# Designing a minibinder for glycine cleavage system H protein

Target, bacterial glycine cleavage system H protein: MKPEDLLYRESHEWAAIEEEGGSKIATIGISAFAVEQLTDITYLALPQIGKQVAAGEEIGELESVKAIASIYSPVTGEVIAVNETLPEKLELLNDDAYNDGWVAKIRVTDDSSLSGLLDYAAYTKQCQEG

Starting binder: SPMILDLPPEERERIIREIQELTDQMTAYADQGDIEGAVSIAEKYIALSKENGFQLPGARAARELIAKGANASLKEVEFVVLVFKRVLEALYAN

This is the structural model for those sequences.
Amino acid sequence: MKPEDLLYRESHEWAAIEEEGGSKIATIGISAFAVEQLTDITYLALPQIGKQVAAGEEIGELESVKAIASIYSPVTGEVIAVNETLPEKLELLNDDAYNDGWVAKIRVTDDSSLSGLLDYAAYTKQCQEG
Amino acid sequence: SPMILDLPPEERERIIREIQELTDQMTAYADQGDIEGAVSIAEKYIALSKENGFQLPGARAARELIAKGANASLKEVEFVVLVFKRVLEALYAN
């Protein structure tokens, strides 16, 4: 997926929205910018399949020797899949952040939760300012 | 809570040596298929964090292994070893 085509949360999660059978499915992950700032990531706690989550709710965690960072849901919905191989292959977060580095898939249950997300231009402007 | 890299250099070096030894011991238990031995090492890893008052990377993975106890799988033990090895690699790089 191209980063220009994604939506972003202020806390650096990306979301790719696809329609499936009248529902929106959000594939989510961590931006290359955020992964670079953490550096040597040592552990990922994946979201829990079946959990109902609100936009902005903590759903997972990344650890490095420099910092511990929460993963916040970009959308309101149900976690329907997680990238189960990712915790054993954390280099994918560095090497392929927007494709094989995906973290979870969330079936969107409240479409209005998408209105809080940034497009690529707004997100990259935020990264430059702070 | 401070991270391990925030510690004075001498204390940081001591903690790194303790993490190295615990990692070697858990690896040996994993190689033997000794789940309970590996869980005992995870407990020592958590104690290291508590005794020194800082956030130790890998503590969450260790807690999850401890919670499973004797019901943990060898694959789950091997995953915790992987996490500890990543912590050591990152600490040696800094």

Every structure and every change in binding described here is computed, not measured.

## 1. V83I and A90L

Does the starting binder, our first template, tolerate V83I and A90L without losing affinity?

Result: No, predicted affinity falls sharply. In the template, both residues sit on helix 4, with V83 against target Y43 and A90 against target D40 and V65. The new design cannot be placed reliably on the target. Both substitutions add bulk, so crowding at either site is a plausible cause.

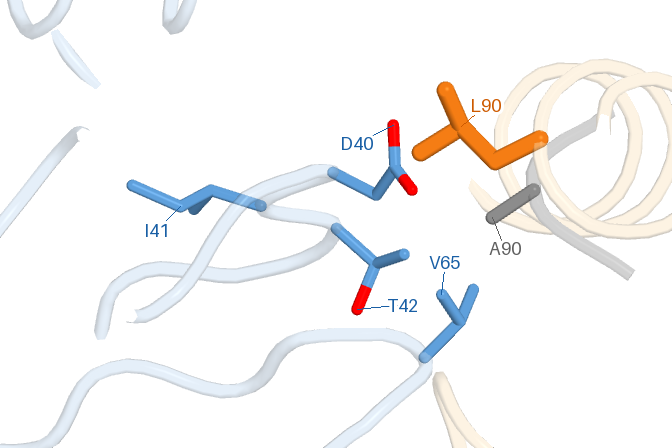
Close-up of A90L near target D40, I41, T42 and V65, with the old side chain gray, the new one orange and the target's residues blue. Dashes in these pictures mark polar contacts in a single prediction; the text follows the consensus of the predictions, so the two can differ.

## 2. L82Y and V87S

True or false: with L82Y and V87S, the binder no longer binds as well as the template.

Result: True, it is predicted to bind much less well. On helix 4, L82 only grazes target E88, while V87 rests on target T42. No convincing bound arrangement emerges after the change. Serine offers little nonpolar surface to cover T42, though the bulky tyrosine may also contribute.

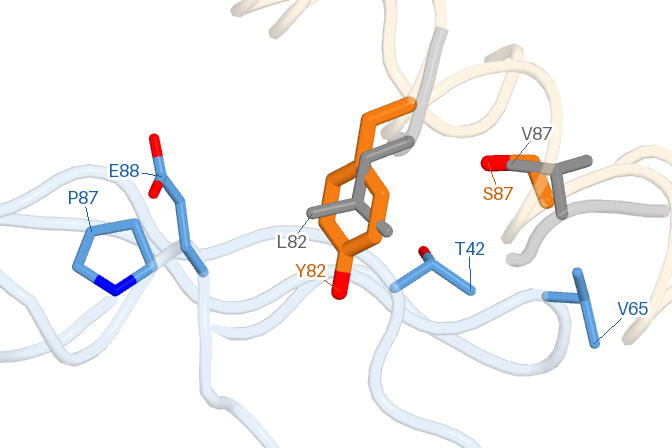
L82Y and V87S with target T42, V65, P87 and E88.

## 3. I4V and P57I

In your opinion, do I4V and P57I push affinity up or down?

Result: Down, in the prediction. Both lie in binder loops. Valine gives up I4's faint touch on target V65. I57 keeps proline's contacts with target S64 and V65 and adds I68, and binder N94 gains a hydrogen bond to target D40. These gains do not explain the decline; losing proline's rigidity might.

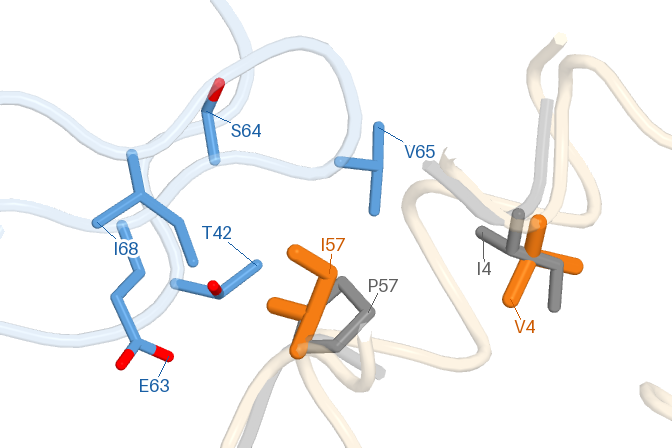
P57I and I4V with target T42, E63, S64, V65 and I68.

## 4. M3Y and P57D

Do M3Y and P57D make the binder stickier to the target?

Result: No, it is modelled as far less sticky. In the binder's N-terminal loop, Y3 keeps methionine's contacts with target K66 and A67 but loses V65. D57 forms hydrogen bonds to target T42 and the V65 backbone, and binder N94 bonds to target D40. However, D57 also brings a negative charge close to target E63, and repulsion may outweigh the new bonds.

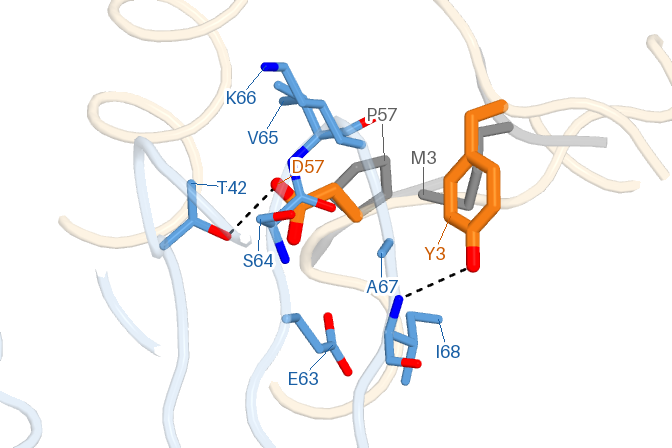
P57D and M3Y with target T42, E63, S64, V65, K66, A67 and I68.

## 5. V83M and N94D

How does a design with V83M and N94D compare with the template?

Result: It is expected to underperform by a wide margin. M83 only brushes target T42 and Y43, where valine sat firmly against Y43. At the binder's C-terminus, D94 loses a faint contact with target D40. Binder L5 gains target K66, but binder R86 loses its hydrogen bond to the target T42 backbone. Together with design 1, this suggests that position 83 suits compact valine, although neither design changes it alone.

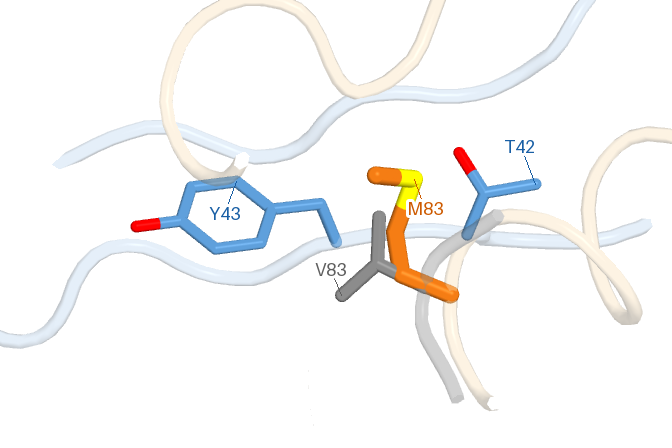
V83M with target T42 and Y43.

## 6. F84W and V87I

Are F84W and V87I tolerated without loss of affinity?

Result: Yes, and predicted affinity even improves. Both are on helix 4. Isoleucine, one carbon larger than valine, keeps target T42 and also reaches the nonpolar side chain of target V65. Position 84 has no lasting target contact before or after. Meanwhile, binder M3 loses target A67 and binder L5 loses target V65. The extra reach of I87 may help, but so may an indirect effect of W84. This design becomes the template.

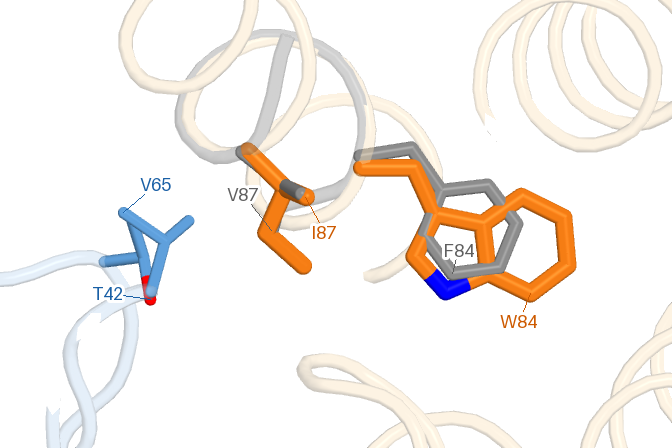
V87I and F84W with target T42 and V65.

## 7. E51D and I87V

True or false: with E51D and I87V, the binder no longer binds as well as the template.

Result: False, it is predicted to bind about as well. Position 51, on helix 2, makes no consistent target contact with either acidic residue. Returning to valine at 87 keeps target T42 and drops V65. That extra contact therefore seems dispensable, and W84 may have contributed to the previous gain. The template keeps E51 and I87.

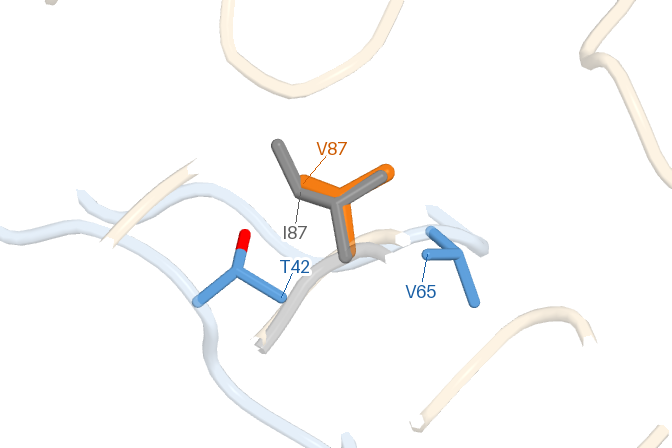
I87V with target T42 and V65.

## 8. R60E and L91Y

Which way would you expect R60E and L91Y to move affinity?

Result: Steeply down, by the prediction. R60, on helix 3, lies against target Y43 and forms a salt bridge with target E61. Glutamate keeps the Y43 contact but cannot pair with another acid. On helix 4, Y91 loses leucine's hold on target V65. Either loss could be costly, and new contacts from binder M3 to target A67 and I68 do not compensate.

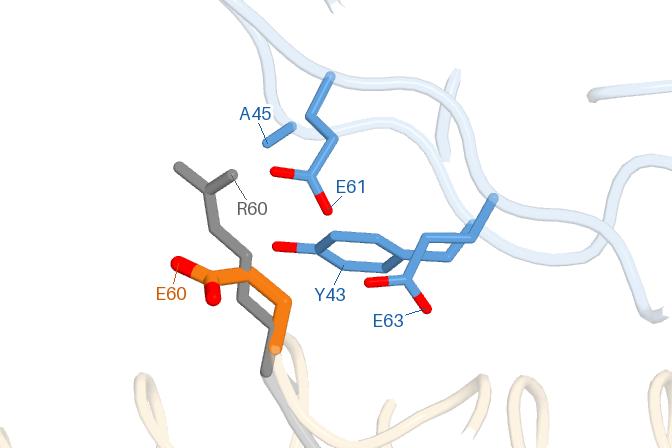
R60E with target Y43, A45, E61 and E63.

## 9. L56H and R86L

Is the binder stickier with L56H and R86L?

Result: No, it is predicted to be much less sticky. Loop residue L56 has only a glancing contact with target E63. R86, on helix 4, donates hydrogen bonds to the backbone of target T42, P87 and E88 and leans on target T42 and L90. The new design has no dependable bound structure. Leucine's side chain cannot make those bonds, so R86L is the likelier cause.

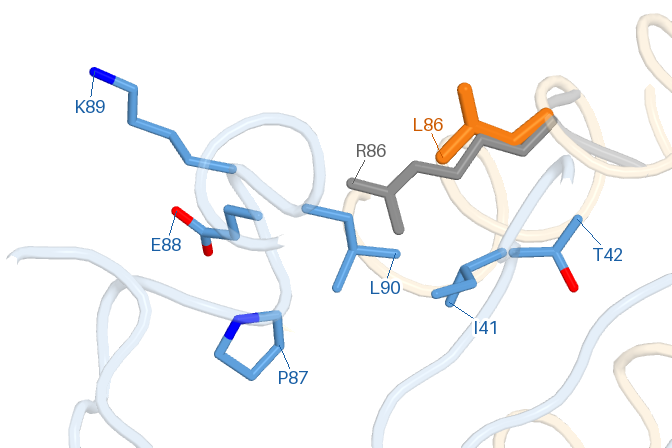
R86L, laid onto the earlier design's pose, with target I41, T42, P87, E88, K89 and L90.

## 10. M3K and A61Y

How would you rate a design with M3K and A61Y against the template?

Result: It is computed to fall far short. In the template, M3 lies along target K66, and A61 on helix 3 sits against target Y43. The new design's placement is too uncertain to read contacts from. Lysine could repel K66, and tyrosine may not fit where alanine's methyl group meets the Y43 ring.

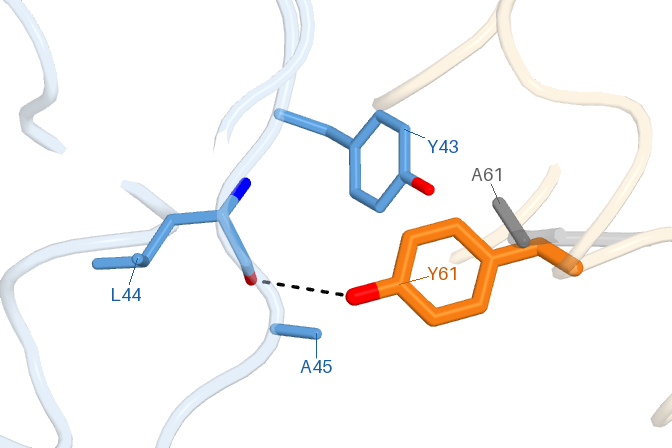
A61Y with target Y43, L44 and A45.

## 11. L56Y and L82V

Can the binder take L56Y and L82V without losing affinity?

Result: No, the predicted loss is large. Y56 skims target E63 just as leucine does, while V82 loses a marginal contact with target E88. Binder R86 also loses its hydrogen bond to that residue's backbone. These changes only partly explain so large a drop. The two leucines may help shape the binder around its contact residues.

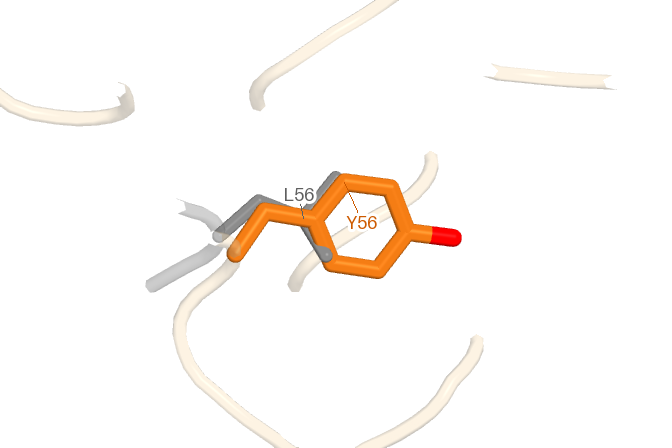
Close-up of L56Y, with no target residue near enough to be drawn.

## 12. L5I and K75S

True or false: L5I and K75S leave the binder binding less well than the template.

Result: True, predicted binding is weaker. In the N-terminal loop, I5 keeps target K66 and adds V65, and binder M3 regains target A67. On helix 4, S75 loses lysine's slight contact with target E88. The added contacts do not account for the decline, but removing a positive charge near E88 could play a part.

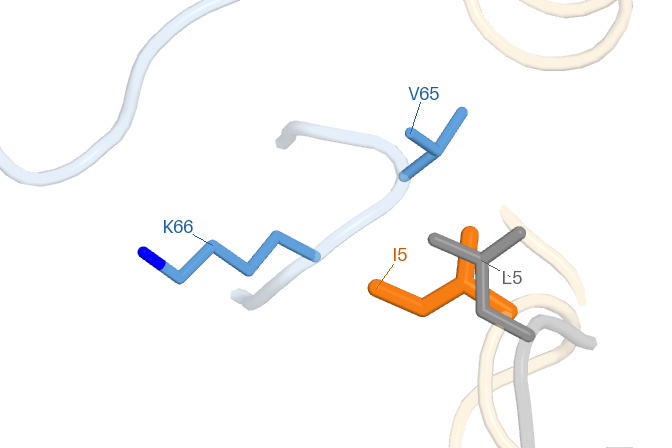
L5I with target V65 and K66.

## 13. F54I and N94Q

What is your view: do F54I and N94Q raise or lower affinity?

Result: They raise it, according to the prediction. Neither new loop residue holds a stable target contact; F54 had none, and N94 only grazed target D40. Elsewhere, binder M3 gains target A67 and I68, and binder L5 regains target V65. The benefit may be indirect, through better seating of the N-terminal loop, though M3 makes the same gains in the much weaker design 8. Both substitutions enter the template.

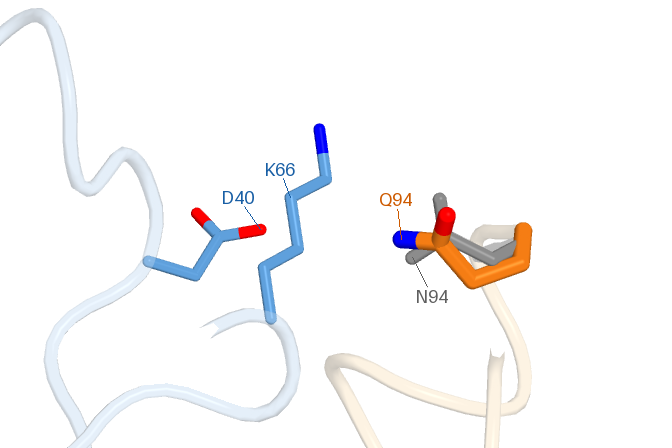
N94Q with target D40 and K66.

## 14. M3R and I87E

Do M3R and I87E make this binder stickier?

Result: No, it is expected to be far less sticky. R3 trades methionine's packing against target K66, A67 and I68 for a hydrogen bond to the K66 backbone. E87 keeps target T42 but loses V65. The binder shifts on the target, and its R60 loses contact with target A45. Charged side chains seem poorly suited to one or both of these packing sites.

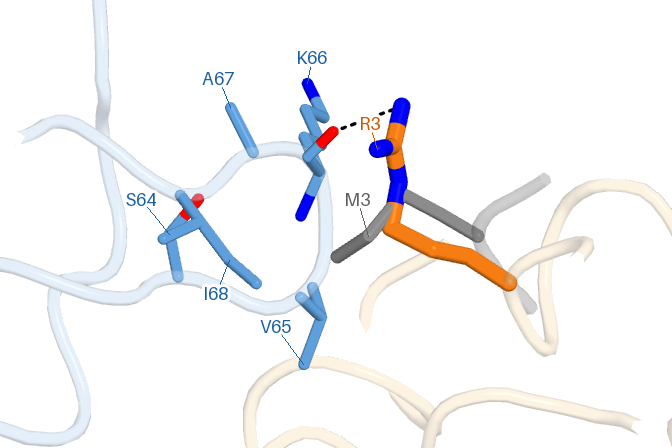
M3R with target S64, V65, K66, A67 and I68.

## 15. L5M and R86I

Evaluate a design with L5M and R86I against the template.

Result: It is predicted to perform much worse. M5 contacts target V65 as leucine does. I86 still touches target T42, but loses target L90 and all of arginine's hydrogen bonds to the target backbone. Binder I87 also slips off target V65. As in design 9, the likely lesson is that a nonpolar side chain cannot replace R86.

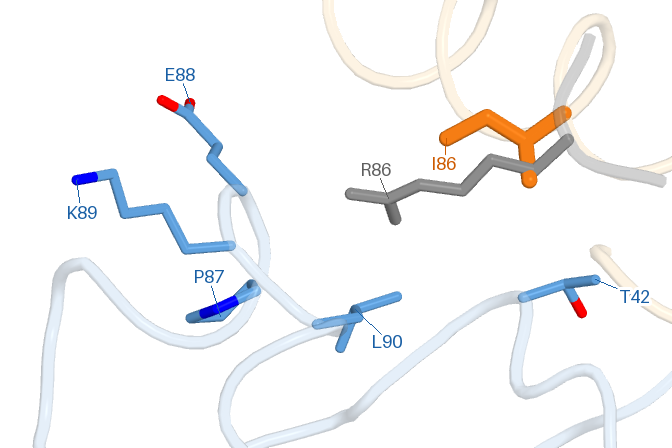
R86I with target T42, P87, E88, K89 and L90.

## 16. G58V and I87R

Are G58V and I87R tolerated with affinity intact?

Result: No, modelled affinity drops greatly. Loop residue V58 retains glycine's backbone hydrogen bond to target E63, but R87 only brushes target T42 and V65. Binder P57 loses target V65, and hydrogen bonds vanish from binder E64 to target Y43 and from binder R86 to the target T42 backbone. R86 gains some packing against target E88. Either a long, charged residue at 87 or added bulk at 58 could unsettle the interface this way.

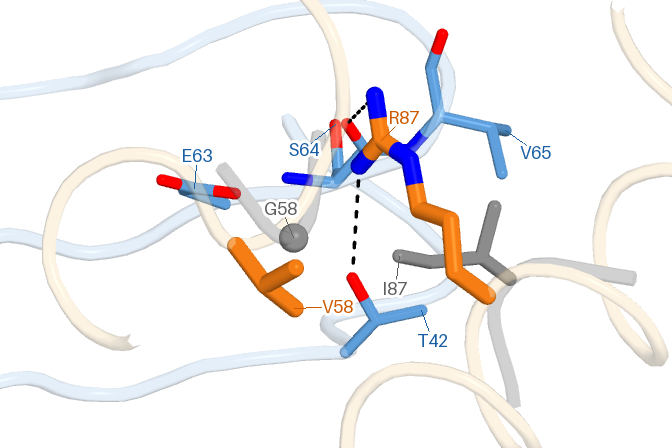
I87R and G58V with target T42, E63, S64 and V65.

## What this target wants from a binder

Design 13 is the best overall. It carries F54I, F84W, V87I and N94Q, has a confidently modelled interface, and is predicted to bind far better than the starting binder.

Final sequence: SPMILDLPPEERERIIREIQELTDQMTAYADQGDIEGAVSIAEKYIALSKENGIQLPGARAARELIAKGANASLKEVEFVVLVWKRILEALYAQ

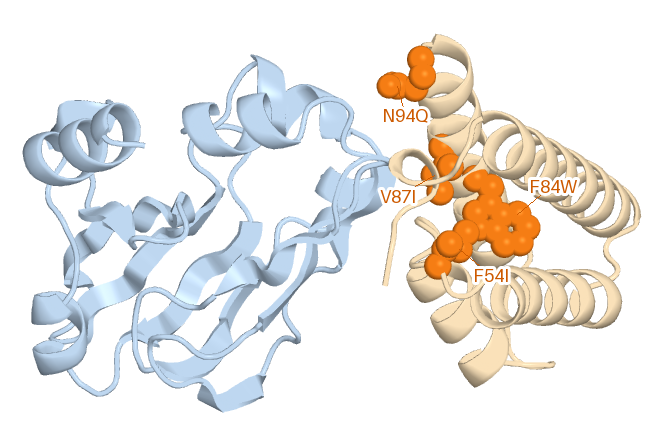
The whole final complex, with the target pale blue, the binder pale orange and the side chains that differ from the start as orange spheres.

Because the substitutions come in pairs, single-position preferences are inferences. The predictions favor two arginines on the binder: R86 to bond with the backbone of target T42, P87 and E88, and R60 to pair with target E61. Around target Y43, they favor compact A61 and V83 on the binder, whose F79 adds packing and whose E64 adds a hydrogen bond.

Target T42 and V65 appear to want nonpolar cover, with isoleucine or valine at binder position 87, alanine at 90 and leucine at 91. In the binder's loops, M3, L5 and P57 cover the target's V65 to I68 stretch, and the G58 backbone bonds to target E63.

The predictions argue against extra bulk at binder positions 61, 83 and 90, charge at 3, polar or charged residues at 87, and acidic residues near target E61 and E63. Positions with little or no target contact also deserve attention, since both predicted gains involve them, and additional contacts alone do not reliably improve predicted binding.